Q: A tryptophan sits in a loop of the target, 3-oxoadipate CoA-transferase, at a site that also offers phenylalanines and arginines. Against it stands a helical minibinder of 65 residues.

The target reads: MFRLSSEDLARRVAEDIPDGSYVNLGIGMPTRVANFVAGDKQVIYHSENGILGVGPAPKPGEENTNLINAGKQYVTLLPGGCYFDNAESFAMMRGGHLDIAVLGAFQVAENGDLANWATNEDKFPPAVGGAMDLAVGAKRLFVIMRHSTRDNDPKILQRCTFPLTGTGVVSRIFTDLAVLDVTPEGLQIIELFGSNTFEEVQAVTGARLLPPLTS

The starting binder reads: MSEEERLILQIEFVIRALEQIESGEKSKLFSDDEDEAFELIWAEHELRMLRRRLAYVRARLAASQ

Folding the sequences together gives this model.
């Protein structure tokens, strides 16, 4: 079965980020997505410090006094990066102005439930980390993940077995095998990578998939 | 539950999750070694951010007496 590399998977996610989007990228695999956003797109990335697309520290004498992170250190901007006032950034995020969030996941359910932590603990504290805020605050949530575990156990399920980070929040799932949309009718295959067939991908998915639409 | 108490519980949860990843106890739940490394990076980042939020909350409480 054909599997994308993590780099090619991040590239594929970047293709679906529209020009003019306001985007938050989670830590881990999602972080790589910014590397592959086309340079002619105007994408505004959110971070905790209000600056996204942050490059390395400037050389001495090349500091832009308008580009300072939340720790008051000078930074540069990568291609496609933008600067925000920290207060404006948070107000826009909490007001539902984030277009896309990209997160990793351990499990996603067919109804769009999300589990970001692999744990069986009976006592799960509310809202662990920042992922809950992103999952419920974005207009669309993209998940970037591997399709199955080391032992080929499904990670895309009818119901999550790990504690939920968000309920019904996932819009699109990007795996090393396929791209799936979460729809009211079920998990719709948008794309099968390489030589992968519907039957092969269904066999390693714990929920029913809708076959690719033909044009 | 207060914001401070919630953050303390969240920090304790993330510390336990980090210990389980580092011990290899949950290795079979990951897709490969790279996936496991990303989760470790994620958990370390969340711990750092939670500690910063806790420090902020404590400073605000001290200022409000």
């Amino acid at each position: 079965m054909f599997r994308l590399s993590s780099e090619d998977l991040a590239r594929r996610v970047a293709e679906d980020i529209p020009d003019g989007s306001y985007v938050n990228l989670g830590i881990g695999m999602p972080t790589r997505v910014a590397n592959f956003v086309a340079g002619d797109k105007q994408v505004i990335y959110h971070s905790e410090n209000g600056i996204l697309g942050v490059g390395p520290a400037p050389k001495p004498g090349e500091e832009n006094t308008n580009l300072i992170n939340a720790g008051k250190q000078y930074v540069t901007l990568l291609p496609g990066g933008c600067y925000f006032d920290n207060a404006e950034s948070f107000a826009m995020m909490r007001g539902g102005h984030l277009d896309i969030a990209v997160l990793g996941a351990f499990q996603v359910a067919e109804n769009g439930d999300l589990a970001n932590w692999a744990t069986n603990e009976d006592k799960f504290p509310p809202a662990v980390g920042g992922a809950m805020d992103l999952a419920v605050g974005a207009k669309r949530l993209f998940v970037i993940m591997r399709h199955s575990t080391r032992d080929n156990d499904p990670k895309i399920l009818q119901r999550c077995t790990f504690p939920l980070t968000g309920t019904g929040v996932v819009s699109r799932i990007f795996t090393d095998l396929a791209v799936l949309d979460v729809t009211p009718e079920g998990l719709q295959i948008i794309e099968l990578f390489g030589s992968n067939t519907f039957e092969e991908v269904q066999a390693v998915t714990g929920a029913r998939l809708l076959p690719p639409l033909t044009s | 539950m207060s914001e401070e108490e919630r953050l303390i519980l969240q920090i304790e949860f993330v510390i336990r999750a980090l210990e389980q990843i580092e011990s290899g106890e949950k290795s079979k739940l990951f897709s490969d070694d790279e996936d496991e490394a990303f989760e470790l990076i994620w958990a370390e980042h969340e711990l750092r951010m939670l500690r910063r939020r806790l420090a902020y909350v404590r400073a605000r409480l001290a200022a409000s007496q």

How are swaps in the binder assessed?

A: Structures and gains or losses in binding are all computed, not measured. Each round is compared with the parent sequence, the best design so far.

Q: Lys26, in the binder's second helix, hydrogen-bonds to the backbone of target Ala118. Tighter or looser binding after Lys26 to Glu?

A: Looser, by prediction, with no reliable placement of the binder. Glutamate probably cannot replace lysine as a donor to a backbone carbonyl.

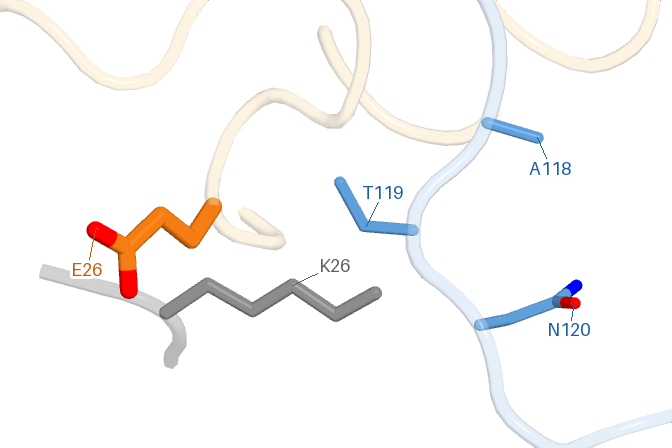
Lys26 to Glu near Ala118, with the old side chain gray, the new one orange and target residues blue. Only one of the repeated predictions is pictured each time, with dashes for its possible hydrogen bonds; only those that persist from model to model count as bonds in the text.

Q: Arg16, in the first helix, forms a salt bridge with target Glu121. Does Arg16 to Ile improve complementarity?

A: No, predicted binding is essentially unchanged, so Arg16 stays. Isoleucine rests against target Glu121 and Phe124, perhaps making up for the lost bridge.

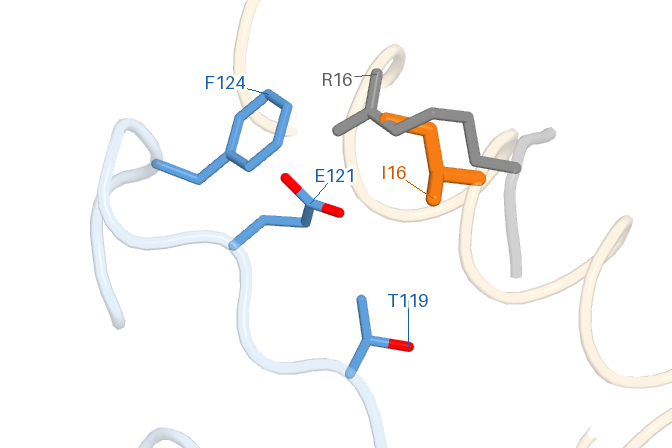
Arg16 to Ile near target Glu121 and Phe124.

Q: Ser31, in a binder loop, touches target Arg146 and hydrogen-bonds to Lys155 and the Ser148 backbone. Does Ser31 to Ala strengthen binding?

A: Yes, greatly in the prediction, and this becomes the parent sequence. Alanine keeps only the Arg146 contact, while binder Asp35 gains Arg146 and Leu29 gains target Phe106. The hydroxyl's bonds may not have repaid the cost of shedding water, and a smaller residue may let its neighbours settle.

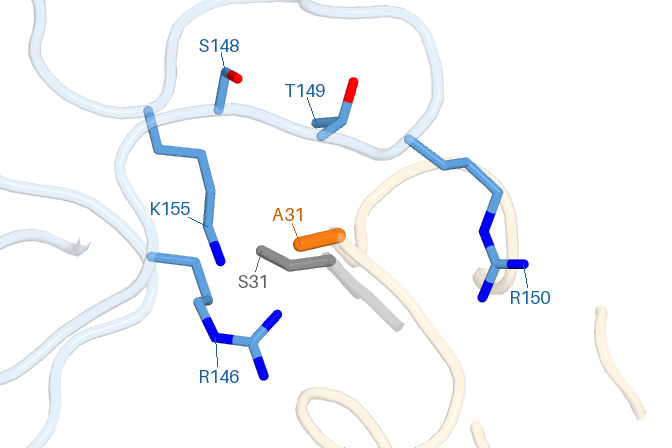
Ser31 to Ala near target Arg146, Ser148 and Lys155.

Q: In the third helix, Glu34 starts out bonded to target Ser6, Arg32 and Arg146, while Glu36 now only grazes Arg150. Could Glu34 to Asp with Glu36 to Gln cost the binder some grip?

A: Yes, the predicted grip loosens sharply, and the pose becomes uncertain. Shorter reach at 34 or lost charge at 36 could be responsible.

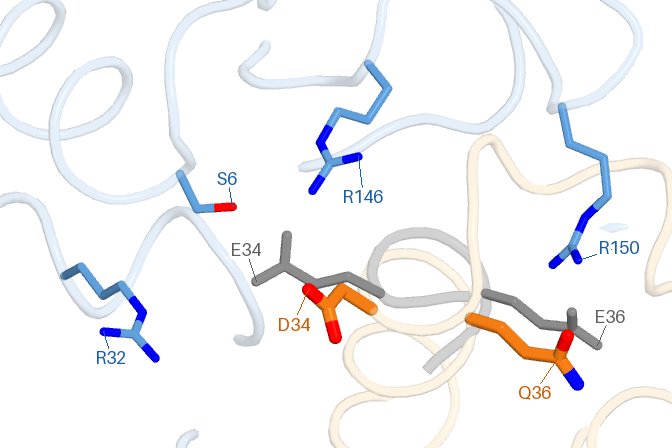
Glu34 to Asp and Glu36 to Gln near target Ser6, Arg32, Arg146 and Arg150.

Q: His45, further along that helix, leans on target Ile27. Tell me if His45 to Ile compromises binding.

A: Yes, severely, in the model. Isoleucine finds no lasting partner, and the salt bridges from binder Arg16 and Asp35 disappear. A branched side chain may fit poorly where a flat, polar ring sat.

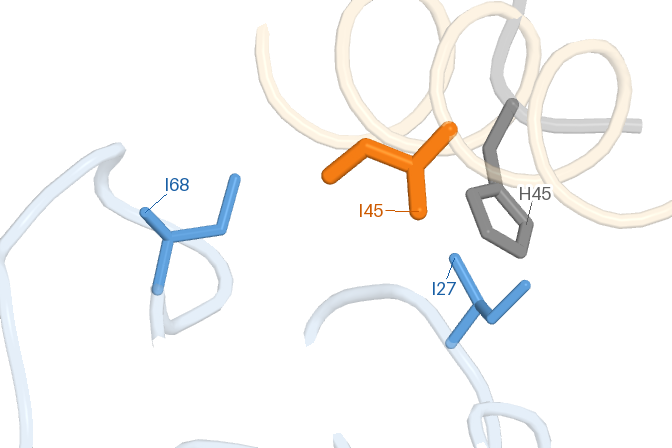
His45 to Ile near target Ile27 and Ile68.

Q: Trp42, also in the third helix, touches target Ile27, Asn116 and Trp117. Is the Trp42 to Phe variant worse than the parent sequence?

A: No, it's predicted to be better, and is carried forward. Phenylalanine keeps Ile27 and Trp117, and binder Phe38 gains target Ser6. The smaller ring probably seats more easily.

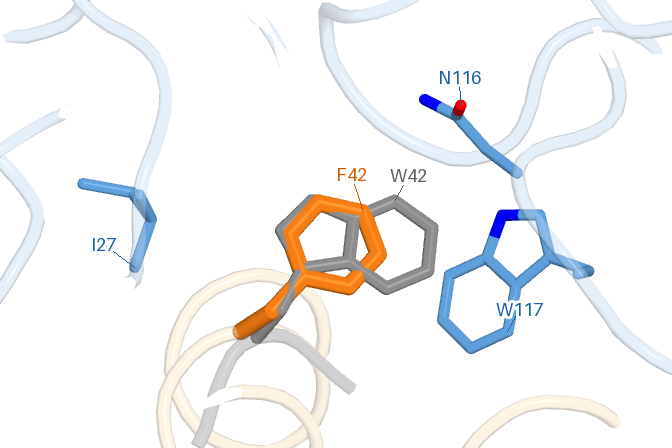
Trp42 to Phe near target Ile27, Asn116 and Trp117.

Q: Leu29, in the second helix, lies against target Phe106 and Phe162. Tighter or looser after Leu29 to Gln?

A: Much looser, as computed, with no dependable pose. A polar amide is likely a poor partner for these greasy rings.

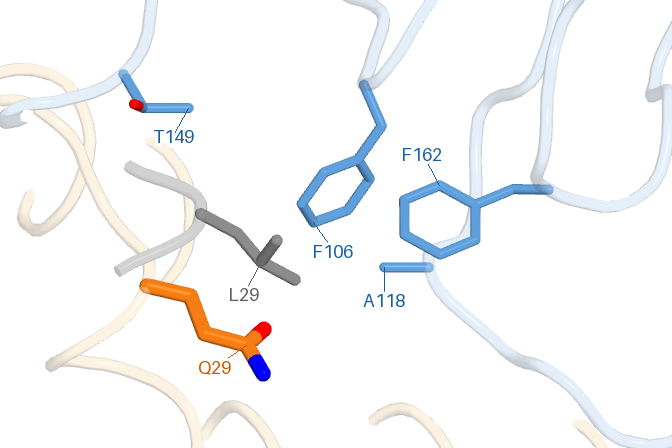
Leu29 to Gln near target Phe106 and Phe162, with the variant laid onto the earlier pose.

Q: Loop residue Phe30 touches target Phe106 and bonds through its backbone to Arg150. Glu46, in the third helix, sits near the like-charged target Glu48. Does Phe30 to Leu with Glu46 to Arg improve complementarity?

A: No, predicted binding worsens greatly, and the binder has no clear placement. Arginine might seem to suit Glu48, but its bulk or the loss of the ring at 30 could outweigh that.

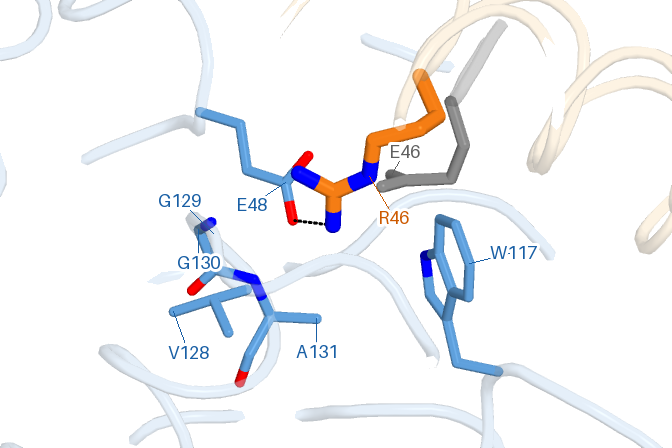
Glu46 to Arg near target Glu48 and Trp117.

Q: Asp35, early in the third helix, touches target Arg146 and forms a salt bridge with Lys155. Does Asp35 to Asn strengthen binding?

A: No, modelled binding gets weaker. Asparagine keeps Arg146 but loses the bridge. Since the shapes are similar, the charge probably matters.

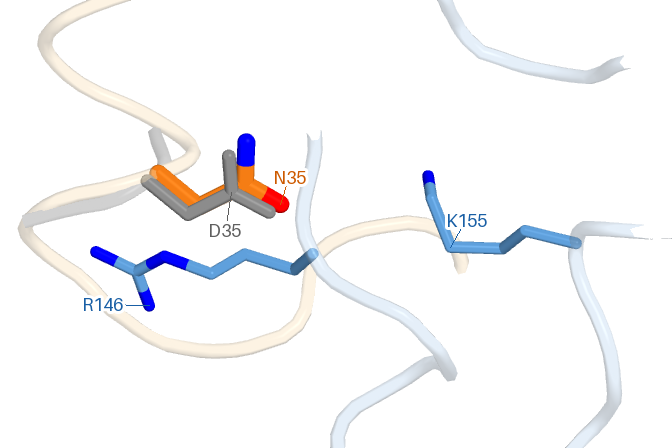
Asp35 to Asn near target Arg146 and Lys155.

Q: Could Asp35 to Glu, at that same bridge, cost some grip when paired with Arg53 to Gln? Arg53 only brushes target Gly130.

A: Yes, the expected grip loosens drastically, leaving the pose in doubt. Glutamate keeps the charge but may be too long, though the swap at 53 could also contribute.

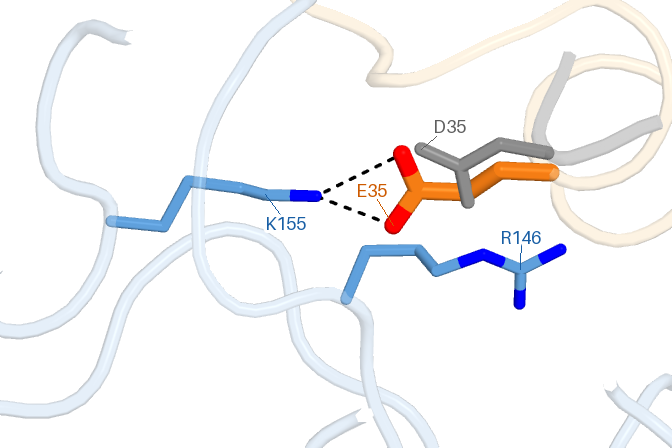
Asp35 to Glu near target Arg146 and Lys155.

Q: Ser27, in the second helix, hydrogen-bonds through its backbone to target Arg150. Tell me if Ser27 to Arg compromises binding.

A: No, predicted binding is intact but no better, so the parent sequence stands. The backbone bond survives, and arginine lies along Arg150, where added contact may offset repulsion.

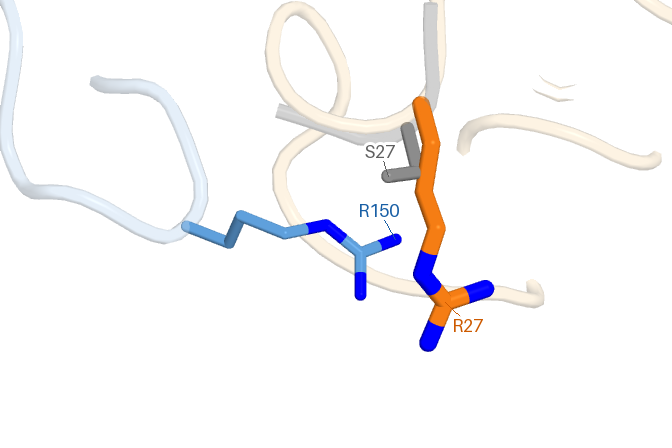
Ser27 to Arg beside target Arg150.

Q: Phe13, in the first helix, nestles among target Thr119, Glu121, Phe124 and Pro125. Is the Phe13 to Tyr variant worse than the parent sequence?

A: Yes, far worse in the prediction. Tyrosine keeps Thr119 and Glu121 but trades Phe124 and Pro125 for Pro163. Accommodating the hydroxyl probably displaces the ring.

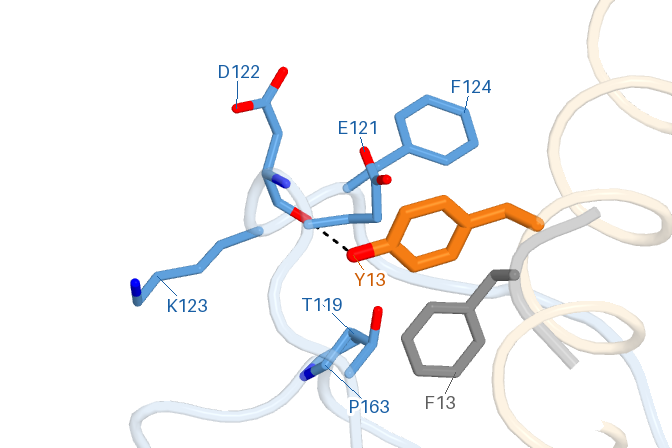
Phe13 to Tyr near target Thr119, Glu121, Phe124 and Pro163, with the old binder laid onto the new pose.

Q: Ala17, in the first helix, currently has no steady partner, and Ser27 has its backbone bond to target Arg150. Tighter or looser after Ala17 to Ser with Ser27 to Arg?

A: Tighter, by prediction, and both enter the parent sequence. Ser17 meets target Trp117, and Arg27 again lies along Arg150. Because Arg27 alone made little difference, the gain likely comes from serine, by itself or in combination.

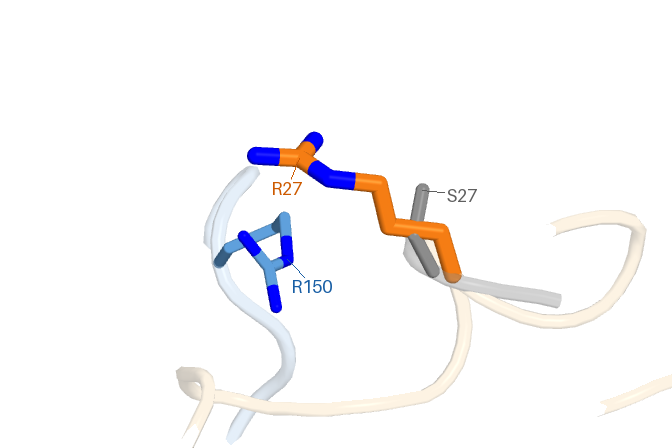
Ser27 to Arg next to target Arg150.

Q: Glu39, in the third helix, rests on target Phe106. Does Glu39 to Gln improve complementarity?

A: No, computed binding worsens. Glutamine still touches Phe106, but the pose shifts, and binder Ser17 loses target Trp117 while Arg16 loses Glu121. The local contact doesn't explain the shift.

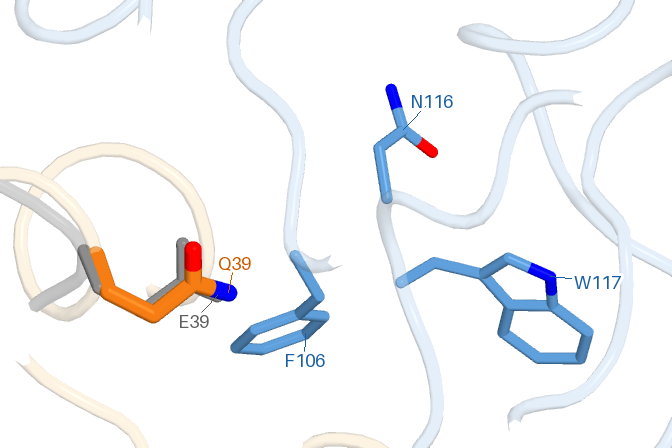
Glu39 to Gln near target Phe106, Asn116 and Trp117.

Q: Leu50, in the same helix, makes only glancing contact with target Val128. Does Leu50 to Ile strengthen binding?

A: No, predicted binding gets much weaker, with no trustworthy pose. So light a contact hardly explains that; isoleucine's branching near the backbone may disturb the helix.

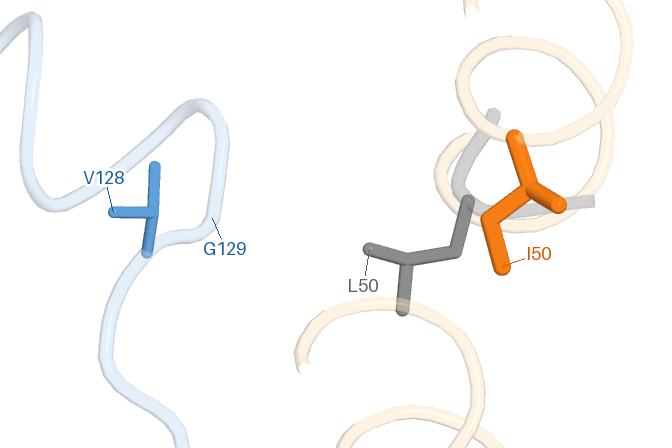
Leu50 to Ile near target Val128 and Gly129.

Q: In the third helix, Phe38 covers target Gly28, Met29 and Arg32, while Ile41 skims target Ile27. Could Phe38 to Asp with Ile41 to Ala cost some grip?

A: Yes, the modelled grip loosens. Asp38 keeps Gly28 and Met29 and forms a salt bridge with Arg32, while Ala41 still skims Ile27. The bridge may not repay the nonpolar surface lost across both swaps.

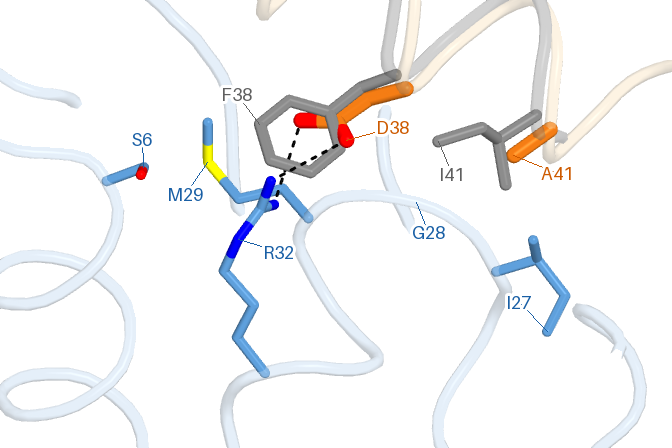
Phe38 to Asp and Ile41 to Ala near target Ile27, Gly28, Met29 and Arg32.

Q: Leu9, in the first helix, just reaches target Pro125. Tell me if Leu9 to Glu compromises binding.

A: Yes, heavily, in the prediction. Glutamate presses on Pro125, but binder Phe13 and Ser17 lose target Trp117, and Lys26 loses its bond to Ala118. A charge beside the nonpolar proline may push the helix out of place.

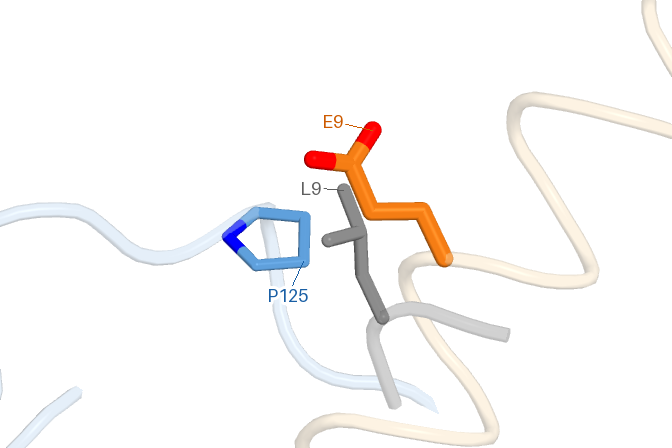
Leu9 to Glu near target Pro125, with the old binder laid onto the new pose.

Q: Take Phe38 to Asp again, over target Gly28, Met29 and Arg32, now with Val57 to Ala, where valine has no regular target contact. Is this variant worse than the parent sequence?

A: Yes, predicted to be far worse, with no settled pose. Both variants carrying Asp38 lose ground, which suggests the ring matters, though neither isolates that swap.

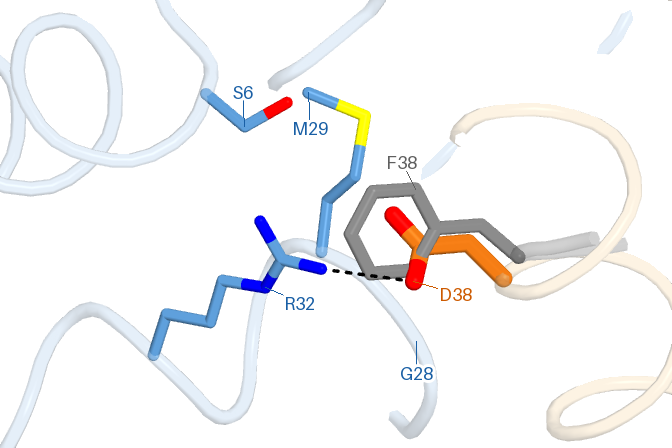
Phe38 to Asp near target Gly28, Met29 and Arg32.

Q: Which design is best overall?

A: The one combining Ala17 to Ser, Ser27 to Arg, Ser31 to Ala and Trp42 to Phe. It is predicted to bind far better than the start, with a confidently modelled interface.

Its sequence is: MSEEERLILQIEFVIRSLEQIESGEKRKLFADDEDEAFELIFAEHELRMLRRRLAYVRARLAASQ

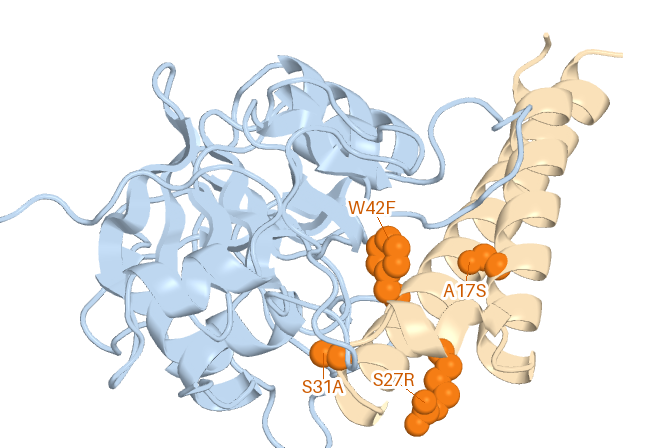
The final complex, with the target pale blue, the binder pale orange and side chains that differ from the start as orange spheres.

Q: What does this target want from a binder?

A: The predictions favor surrounding target Trp117 with phenylalanines at binder positions 13 and 42 and a small serine at 17. They favor leucine at 29 against target Phe106 and Phe162, histidine at 45 by target Ile27 and, less certainly, phenylalanines at 30 and 38.

Among the polar contacts, they favor binder Lys26 as a donor to the target's Ala118 backbone, and Asp35 facing target Lys155 and Arg146, with a compact alanine nearby at 31. Glu39 is best left charged, while positions 16 and 27 tolerate the alternatives tried.

They disfavor added polarity at binder positions 9, 13 and 29, and isoleucine at 45 or 50. Even swaps that look conservative, or that fall at the edge of the interface, can carry a large predicted cost.